# Reviewing an antibody Fv against a bacterial DUF4926 protein

A glutamate in a surface loop is the landmark of this site, a negative charge that the starting antibody surrounds with a salt bridge, hydrogen bonds and a tryptophan ring. It belongs to a bacterial DUF4926 domain-containing protein, of which the sequence here may be one domain.

Target: MAPLFESGKTYTFYFSQEHGDTSITGLVVSYESPLVKIETEGLTRIINCSSAYFVEAVAKKEDEDLEGEVSD

Starting Fv: VH: EVQLVESGGGLVQPGGSLRLSCAASGFTFSSAWMHWVRQAPGKGLEWVAYIYPLVSETYYADSVKGRFTISADTSKNTAYLQMNSLRAEDTAVYYCARFSETVLLGEEYENYWGQGTLVTVSS VL: DIQMTQSPSSLSASVGDRVTITCRASQSIRFLLAWYQQKPGKAPKLLIYSASNLQSGVPSRFSGSRSGTDFTLTISSLQPEDFATYYCQQLIYGEPYTFGQGTKVEIK

All structures and binding effects described here are computed estimates that only experiments could confirm. Binder residues carry H: or L: for the heavy or light chain and are numbered sequentially along each, while target residues have no prefix.

The glutamate is Glu41, and its starting partners include H:Trp33, H:Arg98, H:Ser100 and H:Thr102. CDR-H3 also pairs backbone to backbone with a target strand at Ser23 and Thr25, and the light chain reaches Tyr14, Glu56 and Lys60. Each mutant is compared with the working design, the best one so far.

## L:G94D

With L:G94D in CDR-L3, the modelled interface deteriorates. The glycine only grazes Lys60, whereas the aspartate forms a salt bridge with it and a hydrogen bond to the Lys61 backbone. An acid suits this basic loop, but elsewhere H:Glu101 loses backbone hydrogen bonds to Thr25 and Glu41, and H:Thr102 loses its bond to Thr40. Those losses may outweigh the local gain.

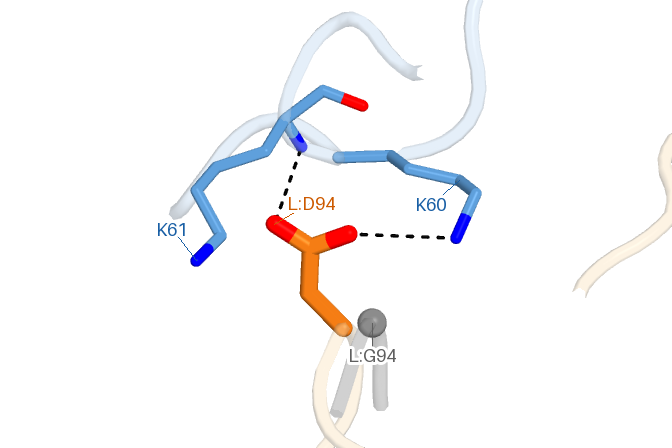
L:G94D beside Lys60 and Lys61, with the old side chain in gray, the new one in orange and target residues in blue. Here and below, any dashes link polar atoms that lie close in one sampled model; the text follows the consensus of the predictions, so the two can differ.

## L:G94D and L:Y97F

Pairing L:G94D with L:Y97F gives a mutant that is inferior by the score. The aspartate again engages Lys60 and Lys61. Position L:97, also in CDR-L3, has no lasting target contact with or without its hydroxyl. H:Glu107 gains a salt bridge to Arg45 and H:Leu105 slips off His19, but the contacts offer no clear cause for the decline.

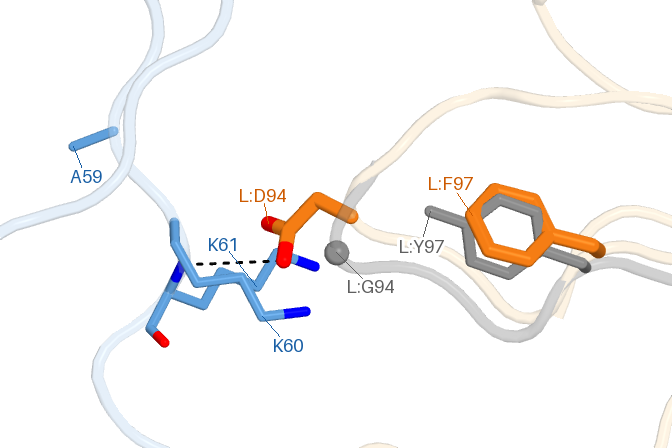
L:G94D and L:Y97F, shown with Ala59, Lys60 and Lys61.

## H:Y50K and H:L105E

The combination of H:Y50K and H:L105E is far inferior by the score. In CDR-H3, H:Leu105 lies across Gln17, His19, Gly20 and Thr22, while the glutamate merely brushes Thr22. In CDR-H2, the lysine loses the tyrosine's faint contact with Lys60. The pose shifts, and H:Ser100 lets go of Glu41. Replacing a well-seated nonpolar side chain with a charge is a plausible cost, though either mutation could be responsible.

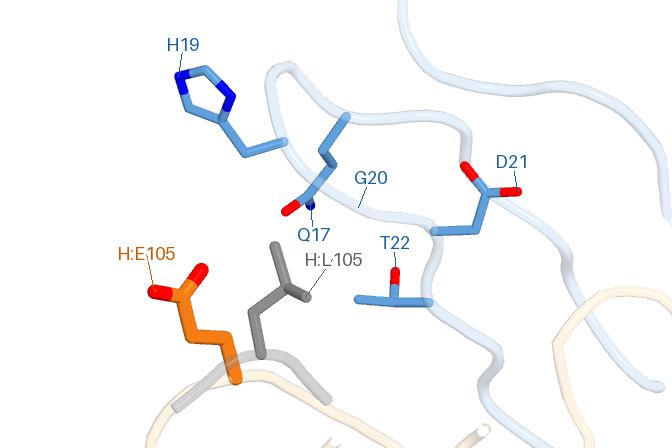
H:L105E and the target stretch from Gln17 to Thr22.

## H:R98K

H:R98K leaves the score essentially level, so the working design keeps its arginine. At the base of CDR-H3, lysine preserves the salt bridge to Glu41, although H:Leu105 loses touch with Gln17. This suggests that either positive group can serve here.

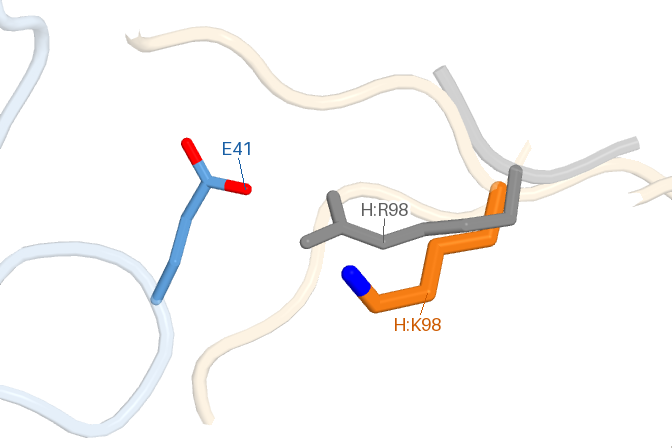
H:R98K next to Glu41.

## H:L105H

The modelled interface deteriorates under H:L105H. Histidine stays against Gly20 and Thr22 and adds a hydrogen bond to the Gly20 backbone, but gives up leucine's contacts with Gln17 and His19. With only one mutation present, the inference is fairly direct: broad nonpolar coverage of this turn seems worth more than an added polar bond.

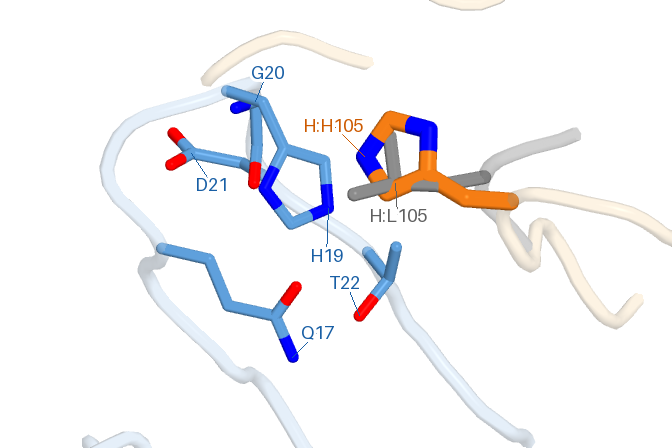
H:L105H with Gln17, His19, Gly20, Asp21 and Thr22.

## L:F31L and L:Y93F

A mutant carrying L:F31L and L:Y93F is far inferior by the score. In the working design, L:Phe31 of CDR-L1 rests against Tyr14, Asp21 and Thr22, and L:Tyr93 of CDR-L3 against Thr10, Thr25 and Lys60. The mutant cannot be placed reliably on the target, so there are no new contacts to read. The loss of the flat ring at L:31, the hydroxyl at L:93, or both may be to blame.

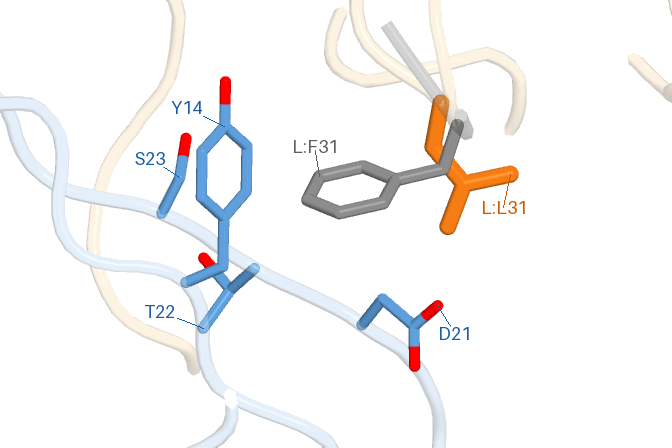
L:F31L shown with Tyr14, Asp21, Thr22 and Ser23.

## H:E101D and H:L105D

When H:E101D and H:L105D enter CDR-H3 together, the modelled interface deteriorates sharply. H:Asp101 hydrogen bonds to Ser23 and Thr25, but lacks the glutamate's backbone pairing with Thr25 and its link to Glu41. H:Asp105 only skims Gln17 and Thr22, leaving most of leucine's patch uncovered. Both strand pairing and packing suffer, and their shares of the decline cannot be separated.

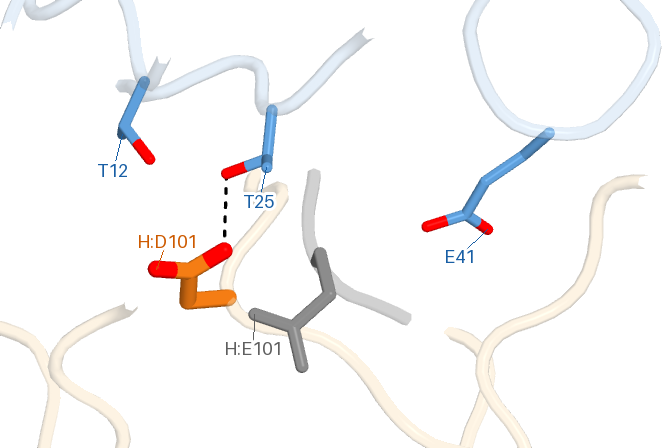
H:E101D near Thr12, Thr25 and Glu41.

## H:S56D and L:R30G

H:S56D with L:R30G proves far inferior by the score. L:Arg30 in CDR-L1 normally leans on Tyr14 and forms a salt bridge with Glu56, and glycine has no side chain for either job. H:Ser56 in CDR-H2 sits at the fringe of Gly68 and Val70, in an acidic tail that might repel an aspartate. No dependable binding pose emerges, so both explanations remain conjecture.

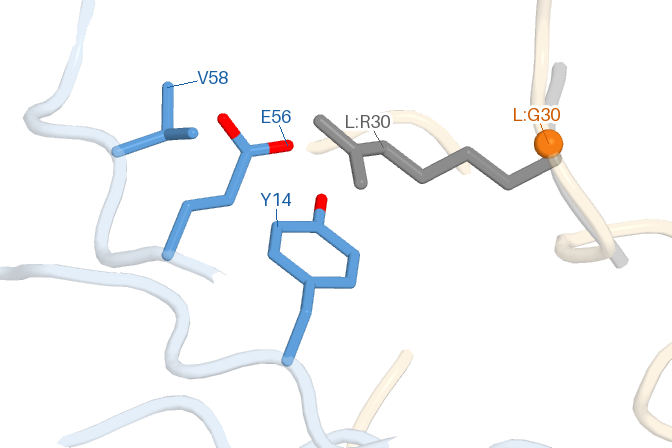
L:R30G shown with Tyr14, Glu56 and Val58.

## H:S56D and H:L105F

Combining H:S56D with H:L105F makes the modelled interface deteriorate severely. The aspartate finds no stable partner. Phenylalanine retains only His19 from leucine's patch, and the contacts of H:Glu101 to H:Val103 along the strand rearrange. A rigid ring may fit this turn poorly despite being nonpolar. However, H:S56D has now appeared in two much poorer mutants and is also suspect.

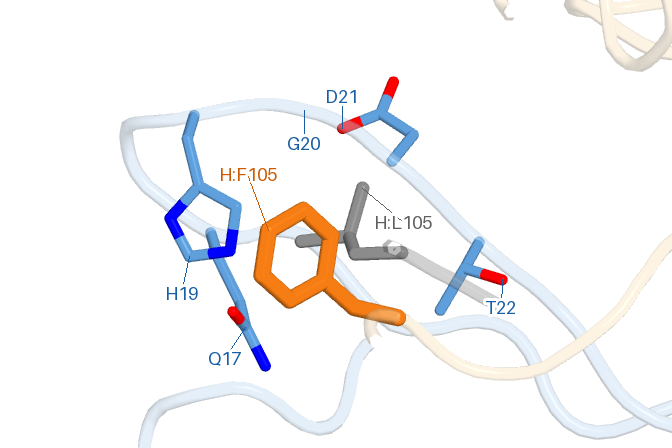
H:L105F and the target turn spanning Gln17 to Thr22.

## H:T102V and L:G94D

With H:T102V and L:G94D, the modelled interface improves, and this mutant becomes the working design. Valine resembles threonine in shape but has a methyl in place of the hydroxyl. It sheds the hydrogen bonds to Thr25, Thr40 and Glu41 and nestles against Ile24 and Glu41. L:Asp94 engages Lys60 and Lys61 as before, while H:Ser31 bonds to the Glu41 backbone.

Because L:G94D alone is inferior, the valine makes the difference in this background, perhaps because a nonpolar group sits better beside Ile24. Its effect without the aspartate is untested.

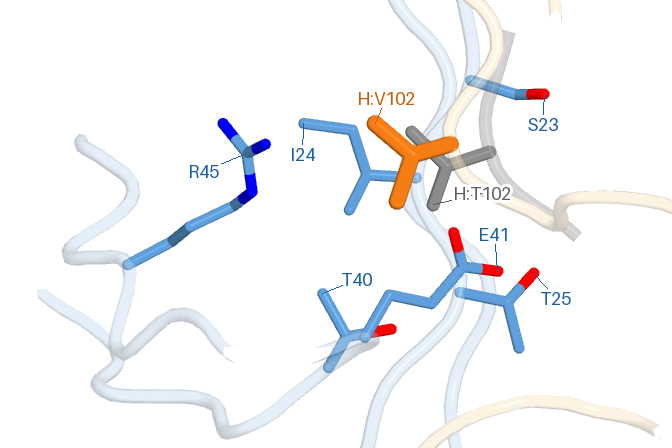
H:T102V among Ser23, Ile24, Thr25, Thr40, Glu41 and Arg45.

## H:P53T

H:P53T is superior by the score and is carried forward. In this background, neither proline nor threonine at this CDR-H2 position holds a target contact. Elsewhere, H:Trp33 reaches Thr10, H:Glu101 hydrogen bonds to Thr25, and H:Ser31 exchanges its backbone pairing with Glu41 for packing. The benefit is presumably indirect, since removing proline's ring may let the loop and its neighbours settle differently.

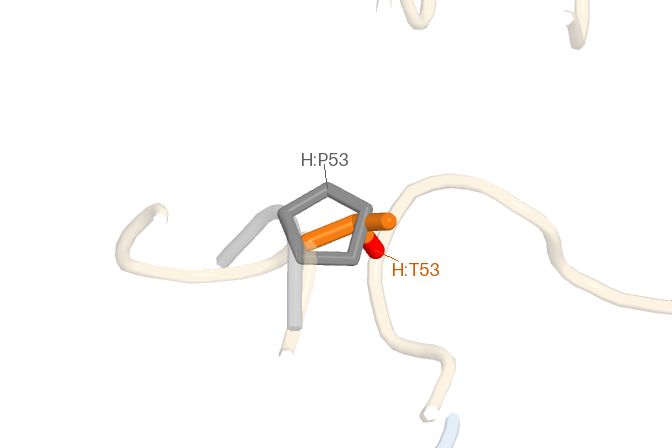
H:P53T, with no target residue close enough to be drawn.

## H:V55D and L:D94G

The modelled interface deteriorates when H:V55D accompanies the reversion L:D94G. H:Val55 in CDR-H2 makes a hydrophobic contact with Leu27, whereas aspartate has only glancing contact with Leu27 and Thr10. Glycine at L:94 surrenders the salt bridge to Lys60 and the hydrogen bonds to Lys61. New bonds from H:Trp33, H:Tyr50 and H:Tyr52 evidently do not compensate, and either mutation could account for the result.

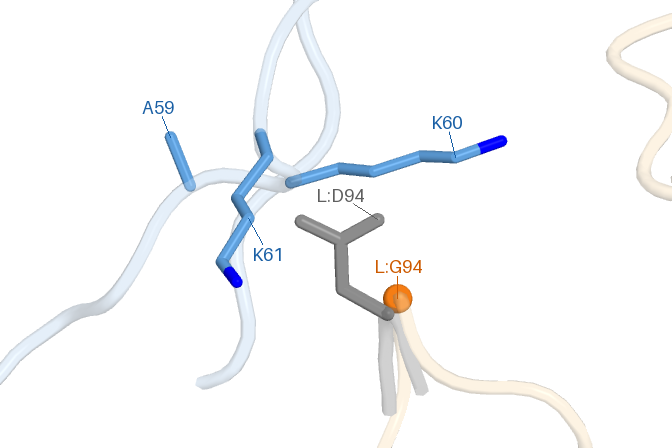
L:D94G beside Ala59, Lys60 and Lys61.

## L:D94E

On its own, L:D94E is inferior by the score. Glutamate still touches Lys60 and bonds to its backbone, but the salt bridge and all of this position's contacts with Lys61 disappear. The charge is unchanged, so the extra methylene probably carries the carboxylate past the spot where aspartate fits.

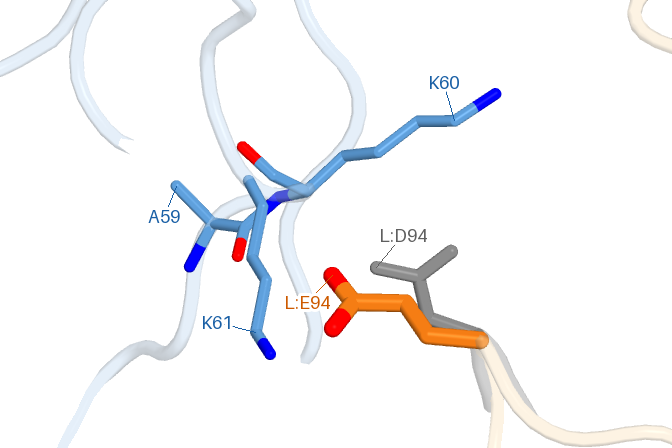
L:D94E with Ala59, Lys60 and Lys61.

## H:V55I

H:V55I makes no appreciable difference to the score, and valine stays. Isoleucine meets Leu27 just as valine does. Either branched hydrophobic side chain appears adequate, with the added carbon finding no further partner.

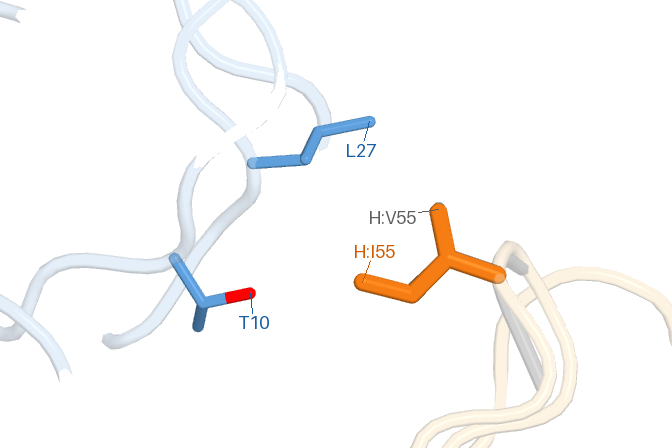
H:V55I near Thr10 and Leu27.

## H:Y52F and L:N53R

The mutant with H:Y52F and L:N53R is superior by the score, and both mutations join the working design. In CDR-H2, removing the hydroxyl ends a hydrogen bond to the Glu39 backbone, and the ring now lies against Thr40. H:Ser31 and H:Trp33 also gain contacts with Thr40. In CDR-L2, arginine just reaches His19, where asparagine had no steady partner. A closer fit around Thr40 is a plausible explanation, but neither mutation is tested alone.

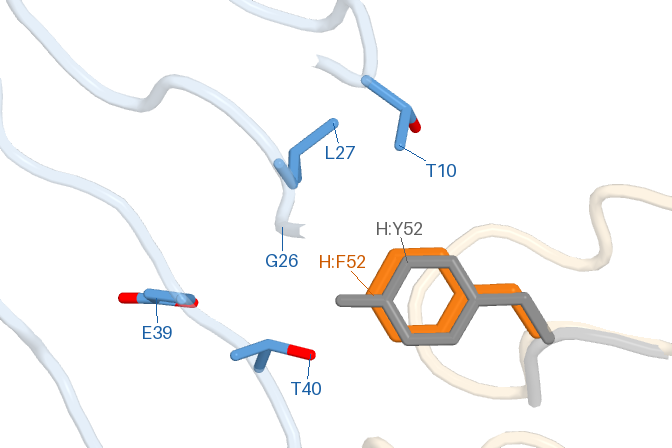
H:Y52F with Thr10, Gly26, Leu27, Glu39 and Thr40.

## H:W33S and H:L54W

Under H:W33S and H:L54W, the modelled interface deteriorates greatly. H:Trp33 in CDR-H1 spans Thr10, Thr25 and Glu41 and hydrogen bonds to Thr40, while serine offers only a bond to Glu41. In CDR-H2, H:Leu54 covers Leu27 and Glu39, but tryptophan leaves Leu27 to touch Glu41 and bond to the Glu39 backbone. The pose moves, and H:Ser31 loses its backbone pairing with Glu41. Bulk added at one position apparently cannot replace bulk removed at the other, though their separate costs are unknown.

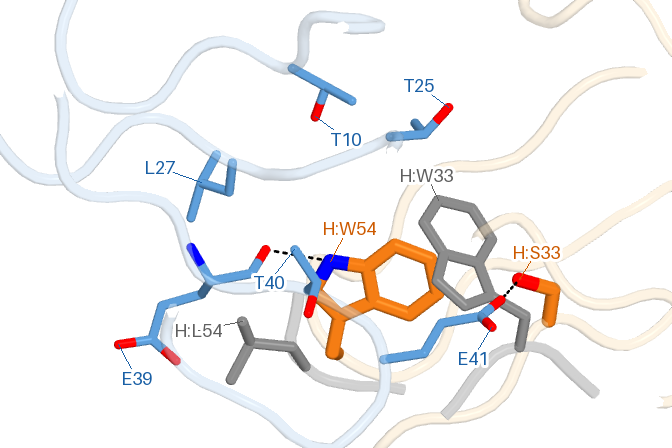
H:L54W and H:W33S with Thr10, Thr25, Leu27, Glu39, Thr40 and Glu41.

## H:V103Y

With H:V103Y the score holds about steady, and the mutation is not kept. Both residues pair with Ser23 through the backbone, which may explain why a much larger side chain is tolerated. Small changes elsewhere, including a salt bridge from H:Glu107 to Arg45 and a lost contact between H:Leu105 and Gly20, bring no net gain.

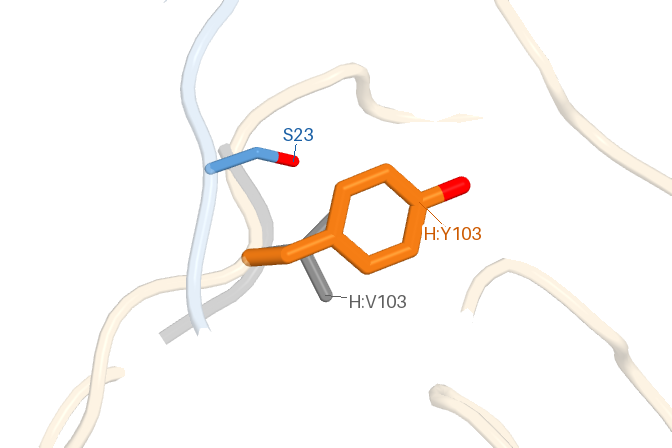
H:V103Y next to Ser23.

## The final design

The best design overall carries H:Y52F, H:P53T, H:T102V, L:N53R and L:G94D. It is far superior to the start by the score, and its interface is predicted with confidence. The starting heavy chain's contacts with the target's tail, from Asp63 onward, are no longer present.

Final Fv: VH: EVQLVESGGGLVQPGGSLRLSCAASGFTFSSAWMHWVRQAPGKGLEWVAYIFTLVSETYYADSVKGRFTISADTSKNTAYLQMNSLRAEDTAVYYCARFSEVVLLGEEYENYWGQGTLVTVSS VL: DIQMTQSPSSLSASVGDRVTITCRASQSIRFLLAWYQQKPGKAPKLLIYSASRLQSGVPSRFSGSRSGTDFTLTISSLQPEDFATYYCQQLIYDEPYTFGQGTKVEIK

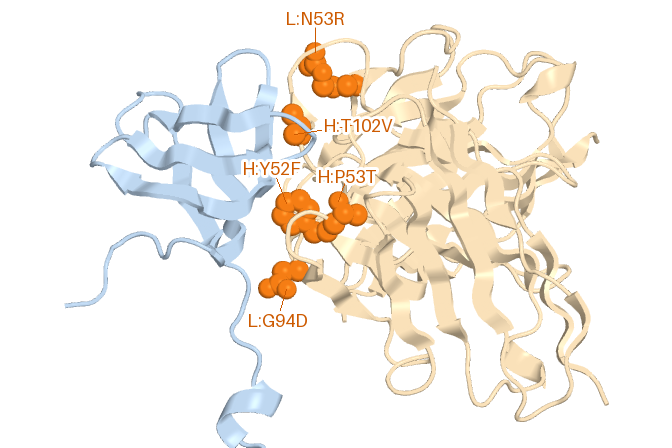
The whole final complex, with the target in pale blue, the binder in pale orange and side chains that differ from the start as orange spheres.

## What this target wants from a binder

The predictions favor a CDR-H3 that pairs with the strand at Ser23 and Thr25 through the backbones of H:Val103 and H:Glu101, with some side-chain freedom at H:103. Around Glu41, they favor a positive charge at H:98, a hydrogen bond from H:Ser100 and the broad ring of H:Trp33. Valine is preferred to threonine at H:102, at least alongside L:Asp94.

Leucine at H:105 gives the best modelled coverage of the turn from Gln17 to Thr22. Leu27 is well served by H:Leu54 and by valine or isoleucine at H:55. Threonine is favored over proline at H:53, and H:Phe52 and L:Arg53 are supported as a pair.

On the light chain, the best model retains L:Arg30 against Tyr14 and Glu56, and the aromatics L:Phe31 and L:Tyr93 over the strands. Lys60 and Lys61 prefer aspartate to glutamate at L:94, although that aspartate brings no predicted gain when added alone to the start.

The predictions argue against histidine at H:105. More tentatively, since the evidence comes from double mutants, they disfavor acids or phenylalanine there, aspartate at H:55, H:56 or H:101, and trimming H:Trp33, L:Arg30 or L:Phe31. An added hydrogen bond or salt bridge is not enough to expect tighter binding if it disturbs the surrounding packing or strand pairing.